Shaping a nanobody against TATA-box-binding protein

A phenylalanine on a loop, next to a proline and near a largely hydrophobic stretch of beta strands, was the landmark of this site. The target was TATA-box-binding protein from the DPANN group of archaea, possibly a single domain of it. Nothing was measured at the bench: every structure and every effect on binding was a computed prediction.

Target sequence: MAETTPSTKSKSEYKIQNIVATTSLGKPVPLVKLARTQPNTEYNPKTFPGLVLRIKEPKSAVLVFSSGNLVCTGTKSVAQVKKVIEEVIKQLRKINVNVTITPKITVQNIVASGTIDLKLNLNFLALEMENTE

Starting nanobody: EVQLVESGGGVVQPGGSLRLSCAASGSDFRNSLMAWYRQAPGKQRELVALIFSKRIIQSADSVKGRFTISRVNAKDTVYLQMNSLRPEDTALYYCYMGDPKGVNLTPYWGQGTLVTVSS

In silico complex, binder last:
Amino acid sequence: MAETTPSTKSKSEYKIQNIVATTSLGKPVPLVKLARTQPNTEYNPKTFPGLVLRIKEPKSAVLVFSSGNLVCTGTKSVAQVKKVIEEVIKQLRKINVNVTITPKITVQNIVASGTIDLKLNLNFLALEMENTE
Amino acid sequence: EVQLVESGGGVVQPGGSLRLSCAASGSDFRNSLMAWYRQAPGKQRELVALIFSKRIIQSADSVKGRFTISRVNAKDTVYLQMNSLRPEDTALYYCYMGDPKGVNLTPYWGQGTLVTVSS
């Protein structure tokens, strides 16, 4: 017999723990040059195929691939993802890599914790399955 | 605990094909960067191919057109289809998982599966 009674969803809210989002800058990125000139980067292609750029605020890690694809992890909102990508673009500008497009953000996954029911699962699955704006 | 188990290696003649598989457990596979690396005798380990999503796939120039990386998230498995094999493809092939948890990316390696291409 279930002891239950959490009232409405207001008492069982999600807490987003991590958003994994991707975007394309539309042009190649010179990973060695970026690693040599920018702080908080790690590039060891023998043990990780991309460059890791760590951002303090919002706290996140960005995987930068030579193709210009980015994977942003560690953020807790789409607004934070946008700030992180803008910071990456600023750092690329410092090494004369000018991104002239507004990159389209695709949320790959949202990790959340909390109590959810089946109806909430449908909304969560819709967010997780979204692949374009 | 993350575990990566490779299979599918073996001995094959030049021009032949092999399909490598890597089964993963103990992590969030669908959000992980998956890759294959290889190390031939006397050489440094090198990236062969990586896959994060259908839109983020890269291959080394030396294998483009011959090797295809893919993943099936429902099976927690990544594959490497190797066609038109050459003797220089002889190497120990390692499955790689980069688990993008927040700001801490923890790399995981399999034990490797040996591919030998000999006439």

Numbering ran sequentially along each chain, without an antibody scheme. Each round was compared with the working design, the best so far, and replacements carried forward only where stated.

Round 1 changed the binder's Lys54 to Ser, at a CDR2 position with no lasting target contact. What followed for predicted binding was no net effect. Serine also found no regular partner, which probably explained the indifference.

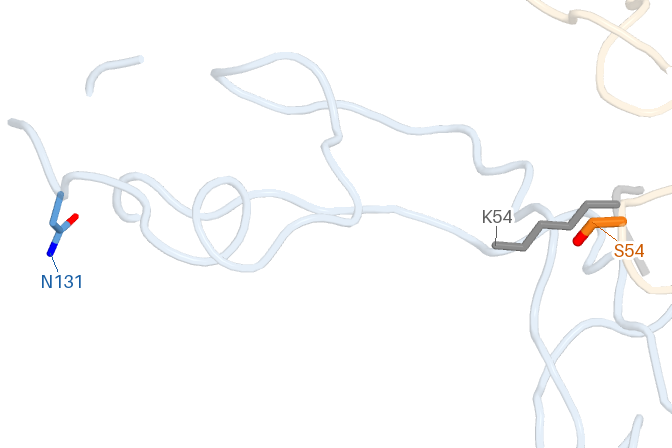
Lys54 to Ser near target Asn131, with the old side chain gray, the new one orange and the target blue. Dashes in these pictures mark polar contacts in a single prediction; only those that persist from model to model count as bonds in the text.

Round 2 combined Phe52 to Leu in CDR2 with Gly102 to Leu in CDR3. The phenylalanine had rested on target Val20, Thr22 and Val71, and the glycine backbone had hydrogen-bonded to target Thr73. In summary, the predicted change was neutral. Leu52 kept only Val71, while Leu102 traded the hydrogen bond for packing against target Leu63 and Thr73. Its added surface may have offset losses here and elsewhere.

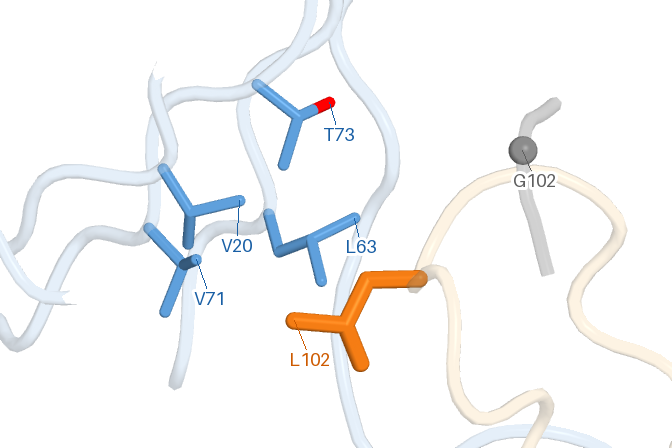
Gly102 to Leu near target Leu63 and Thr73, with the old binder laid onto the new pose.

Round 3 changed Tyr96 to Ala in CDR3. The tyrosine had lain against the landmark pair, target Phe48 and Pro49, and hydrogen-bonded to the backbone of target Thr47. As I read the prediction, this was a loss for binding. The variant could not be placed reliably, plausibly because a methyl group could supply neither the ring's surface nor its hydroxyl.

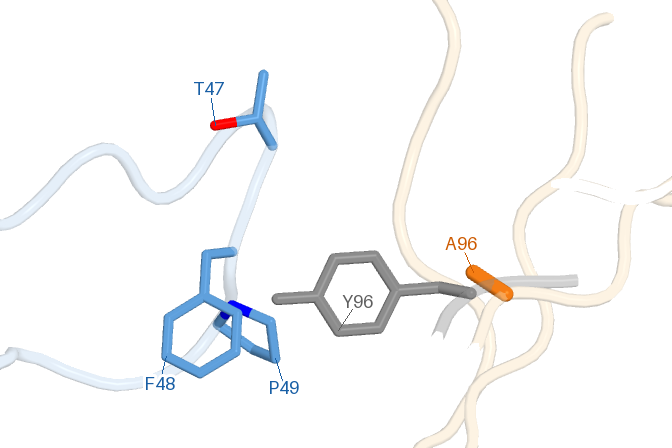
Tyr96 to Ala beside target Thr47, Phe48 and Pro49.

Round 4 paired Leu33 to Phe in CDR1 with Leu50 to Trp in CDR2. Both leucines had touched target Pro49 and Phe65, and Leu33 also reached target Phe48. No net effect on modelled binding followed. The rings kept the same partners while some packing disappeared elsewhere, suggesting that this patch accepted extra hydrophobic bulk without rewarding it.

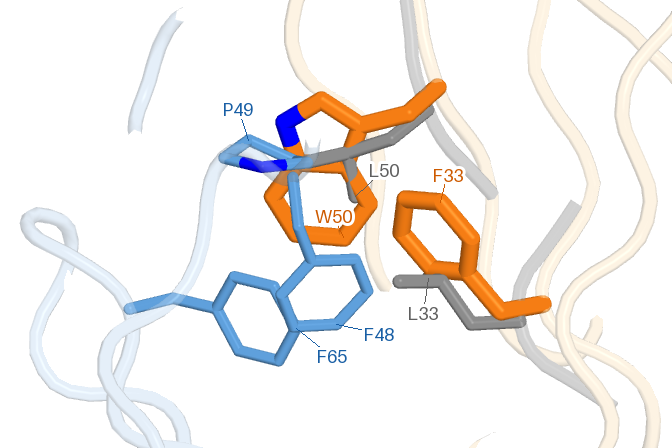
Leu33 to Phe and Leu50 to Trp beside target Phe48, Pro49 and Phe65.

Round 5 joined Leu33 to Arg, on that same patch, with Val103 to Tyr in CDR3. The valine had touched target Lys59 and Ser60, its backbone hydrogen-bonding to target Arg54. The prediction amounted to a large setback. No dependable binding arrangement emerged. Burying a charge among nonpolar residues was a likely cause, though this round alone could not separate the replacements.

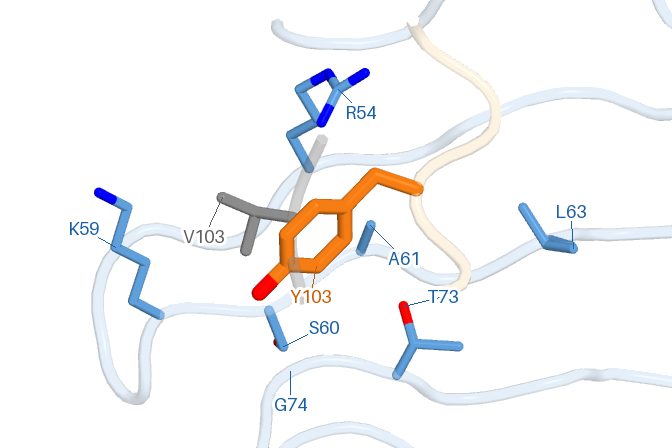
Val103 to Tyr near target Arg54, Lys59 and Ser60, with the variant laid onto the earlier pose.

Round 6 made Val103 to Tyr alone, starting from those same contacts. To my eye, it was a non-event for predicted binding. Tyrosine kept the valine's contacts, reached target Ala61 and hydrogen-bonded to target Lys59, all without evident benefit. That pointed to the binder's Arg33 as the trouble in round 5.

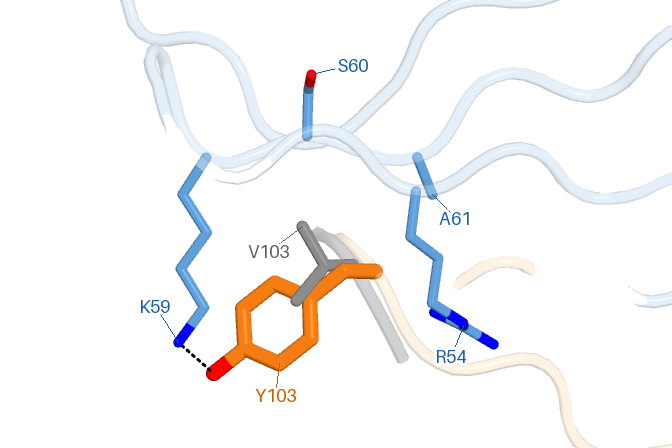
Val103 to Tyr beside target Arg54, Lys59, Ser60 and Ala61.

Round 7 changed the binder's Phe52 to Val, removing the ring that covered target Val20, Thr22 and Val71. What followed was a predicted impairment. The binder's placement became uncertain; valine was probably too short to span those strand residues.

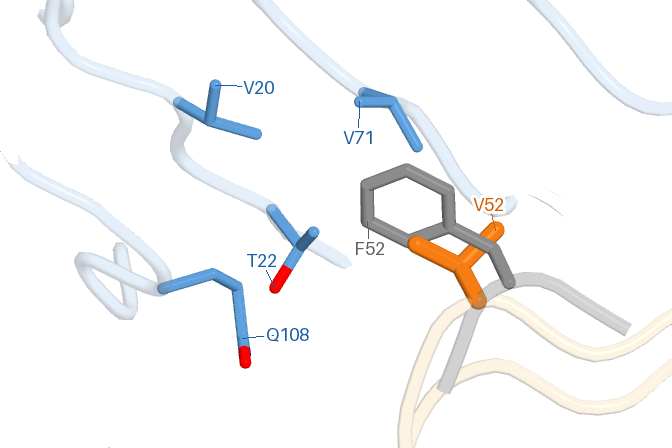
Phe52 to Val near target Val20, Thr22 and Val71.

Round 8 changed Leu105 to Ile in CDR3, where leucine had leaned on target Val52 and Leu63. The computed verdict was an improvement, and the replacement entered the working design. Isoleucine kept both partners and also met target Phe48. Since these side chains are isomers, the benefit presumably came from a subtle difference in fit.

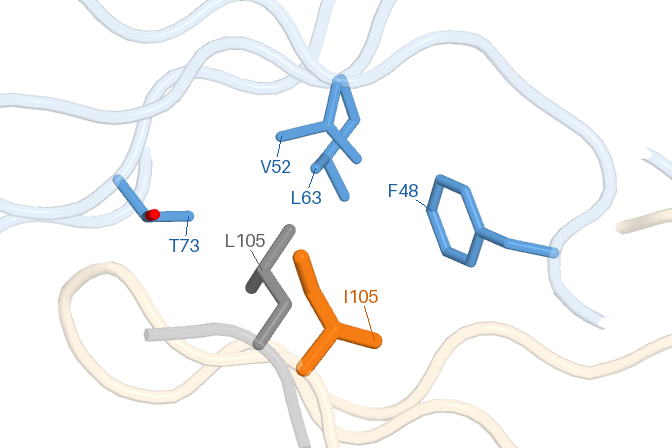
Leu105 to Ile among target Phe48, Val52 and Leu63.

Round 9 combined Ile105 to Phe with Pro107 to Glu in CDR3. The isoleucine had held the contacts just described, while the proline had no consistent partner. I saw little difference in predicted binding. Phe105 kept target Phe48 and Leu63 and exchanged Val52 for Ala61 and Thr73, while Glu107 grazed target Thr47 and Phe48. The trade seemed roughly even.

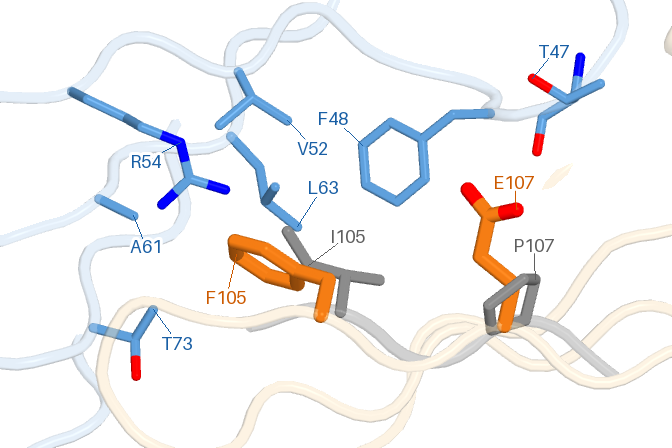
Ile105 to Phe and Pro107 to Glu near target Thr47, Phe48, Ala61 and Leu63.

Round 10 paired Ile56 to Val in CDR2 with Gly98 to Ala in CDR3. The isoleucine had touched target Thr22, Phe65 and Asn69; the glycine had no stable contact. A predicted enhancement followed, and both replacements were kept. Val56 held the same partners, Ala98 met target Phe48, and the binder's Tyr96 gained packing against target Thr47. The new methyl may have filled a gap by the loop, but neither replacement was tested alone.

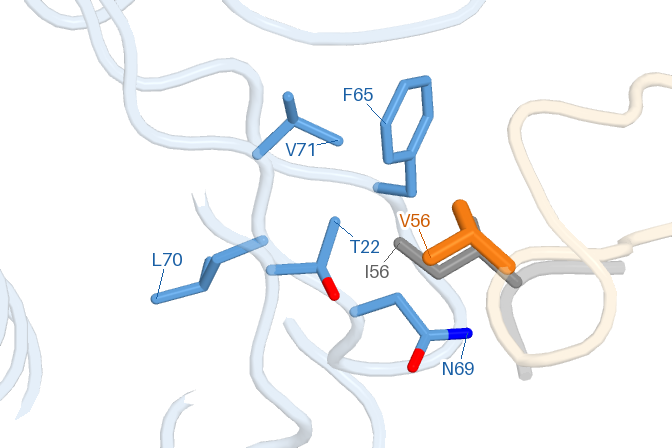
Ile56 to Val beside target Thr22, Phe65 and Asn69.

Round 11 combined Leu33 to Lys in CDR1 with Pro100 to Arg in CDR3. The leucine had sat against target Phe48, Pro49 and Phe65, and the proline had just brushed target Thr73. In sum, this was a large predicted setback. No convincing complex emerged. That fitted the idea that charge suited binder position 33 poorly, although Arg100 could have contributed.

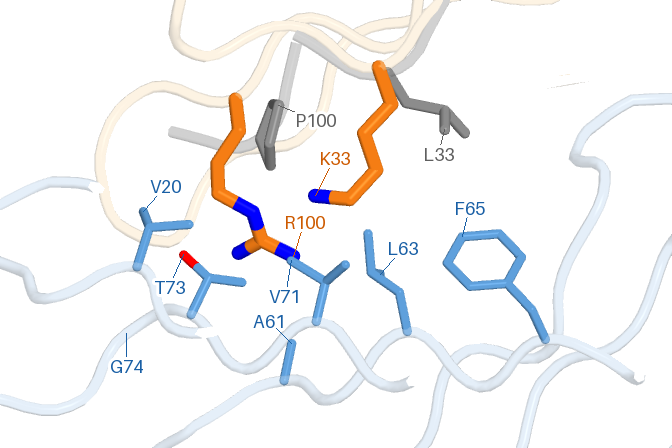
Leu33 to Lys and Pro100 to Arg near target Leu63, Phe65 and Thr73, with the variant laid onto the earlier pose.

Round 12 changed the binder's Lys54 to Asn, where lysine still lacked a regular partner. I read the result as a large loss for predicted binding. Asparagine skimmed target Thr22 and Gln108. Despite some new contacts elsewhere, binder Leu33 lost target Phe48, and binder Phe52 left target Val20 and Thr22 while gaining Phe65. The interface apparently shifted, but the contacts did not explain why asparagine did this when serine had been tolerated.

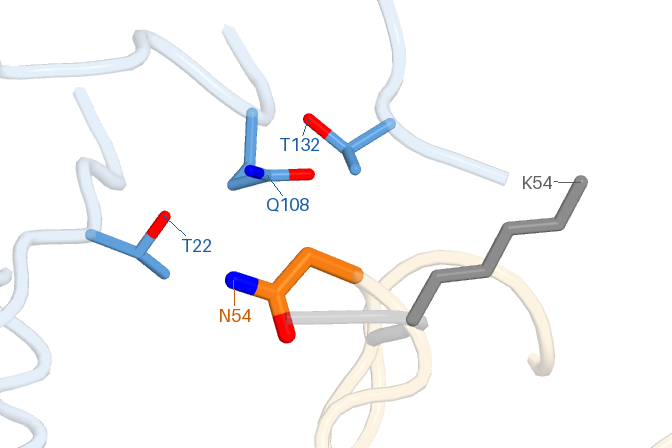
Lys54 to Asn near target Thr22 and Gln108.

Round 13 changed Asn31 to Gln in CDR1, where asparagine had rested against target Asn109. This had no net effect on computed binding. Glutamine hydrogen-bonded to the same residue, perhaps only replacing bonds that both amides could make with water.

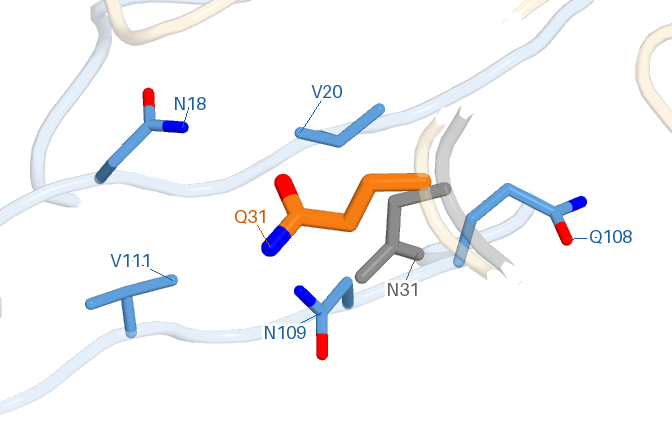
Asn31 to Gln near target Val20 and Asn109.

Round 14 changed the binder's Ile105 to Val, shortening the side chain that met target Phe48, Val52 and Leu63. The predicted balance was neutral. Valine kept only Phe48, and binder Gln58 lost its hydrogen bond to the backbone of target Ser67. The contacts did not show why this cost so little.

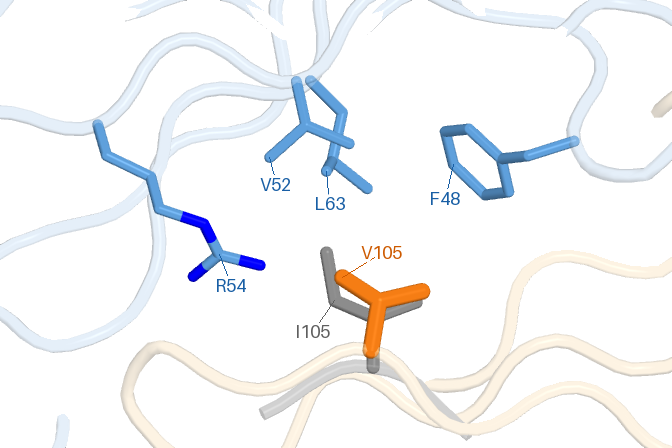
Ile105 to Val near target Phe48, Val52 and Leu63.

Round 15 changed the binder's Ile105 to Leu, restoring the original residue against the same patch. As I saw it, this was a loss for predicted binding. Leucine touched the same target residues as isoleucine, so reaching Phe48 could not by itself explain round 8. Side-chain shape seemed the likelier difference.

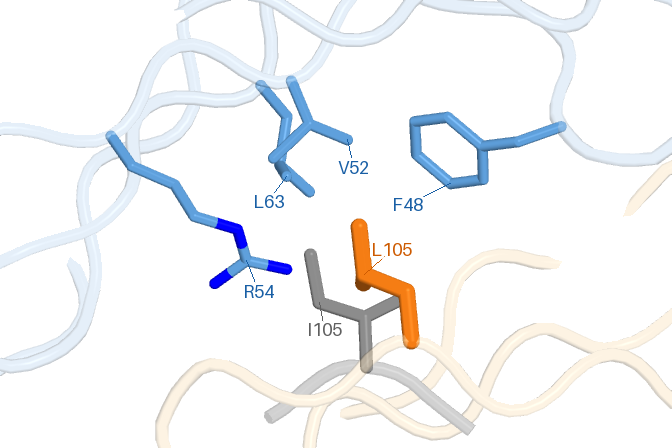
Ile105 to Leu among target Phe48, Val52 and Leu63.

Round 16 paired Leu33 to Val in CDR1 with Arg55 to Gly in CDR2. The leucine had bridged target Phe48, Pro49 and Phe65, and the arginine had hydrogen-bonded to target Thr106. What followed was a severe predicted impairment. Val33 reached only Phe65, Gly55 had no lasting partner, and binder Phe52 and Val56 both slipped off target Thr22. Shorter reach, the missing bond or a more flexible CDR2 could each have been responsible.

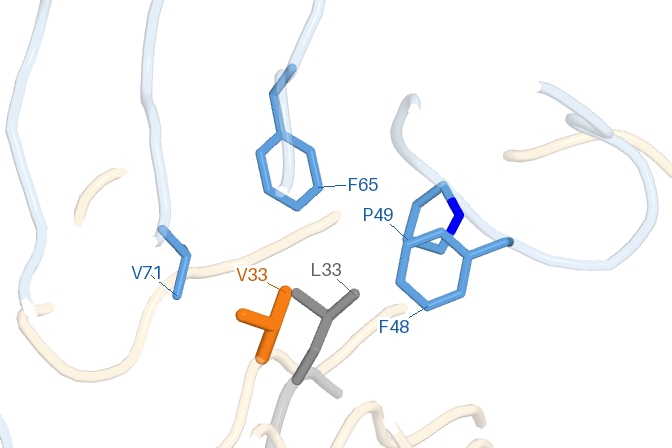
Leu33 to Val near target Phe48, Pro49 and Phe65.

Round 17 changed the binder's Pro100 to Ile, where proline had made only glancing contact with target Thr73. In summary, it was a predicted improvement, and it was kept. Isoleucine settled against target Leu63 and Thr73, although binder Leu33 lost target Phe48. A projecting hydrophobic side chain probably covered these strands better than proline's compact ring.

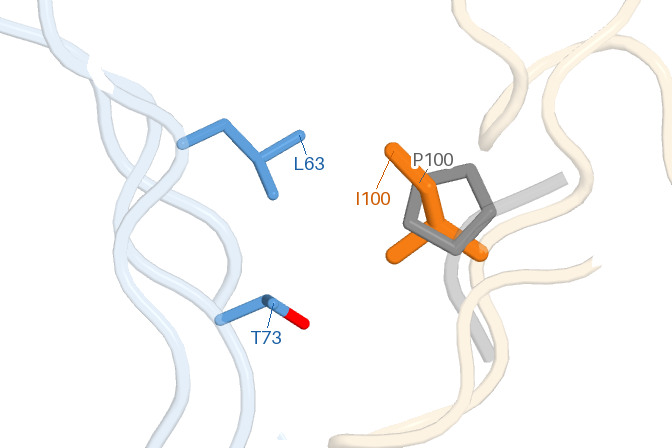
Pro100 to Ile beside target Leu63 and Thr73.

The best design overall carried Ile56 to Val, Gly98 to Ala, Pro100 to Ile and Leu105 to Ile. It was predicted to be far better than the start, with a confidently modelled interface.

Final nanobody: EVQLVESGGGVVQPGGSLRLSCAASGSDFRNSLMAWYRQAPGKQRELVALIFSKRVIQSADSVKGRFTISRVNAKDTVYLQMNSLRPEDTALYYCYMADIKGVNITPYWGQGTLVTVSS

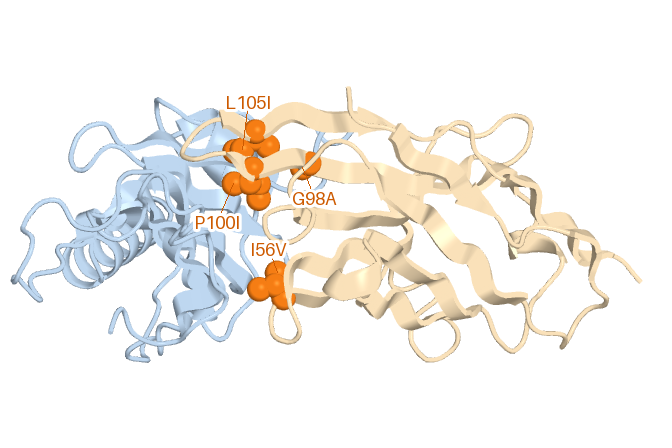
The final complex, with the target pale blue, the binder pale orange and side chains that differ from the start as orange spheres.

The predictions favored well-fitted hydrophobic coverage of the target's Phe48 and Pro49 loop and the neighboring strands. On the binder, that meant tyrosine at 96, a large nonpolar residue such as phenylalanine at 52, leucine-sized or larger hydrophobic residues at 33 and 50, isoleucine at 100, and isoleucine or valine at 105. Val56 and Ala98 were favored as a pair. Around this core, binder Asn31, Gln58 and the backbones of Gly102 and Val103 supplied hydrogen bonds, while replacements adding such bonds at 31 or 103 brought no predicted gain. The predictions argued against shrinking 96 to alanine or 52 to valine, against leucine at 105 or asparagine at 54, against pairing Val33 with Gly55, and against positive charge at 33.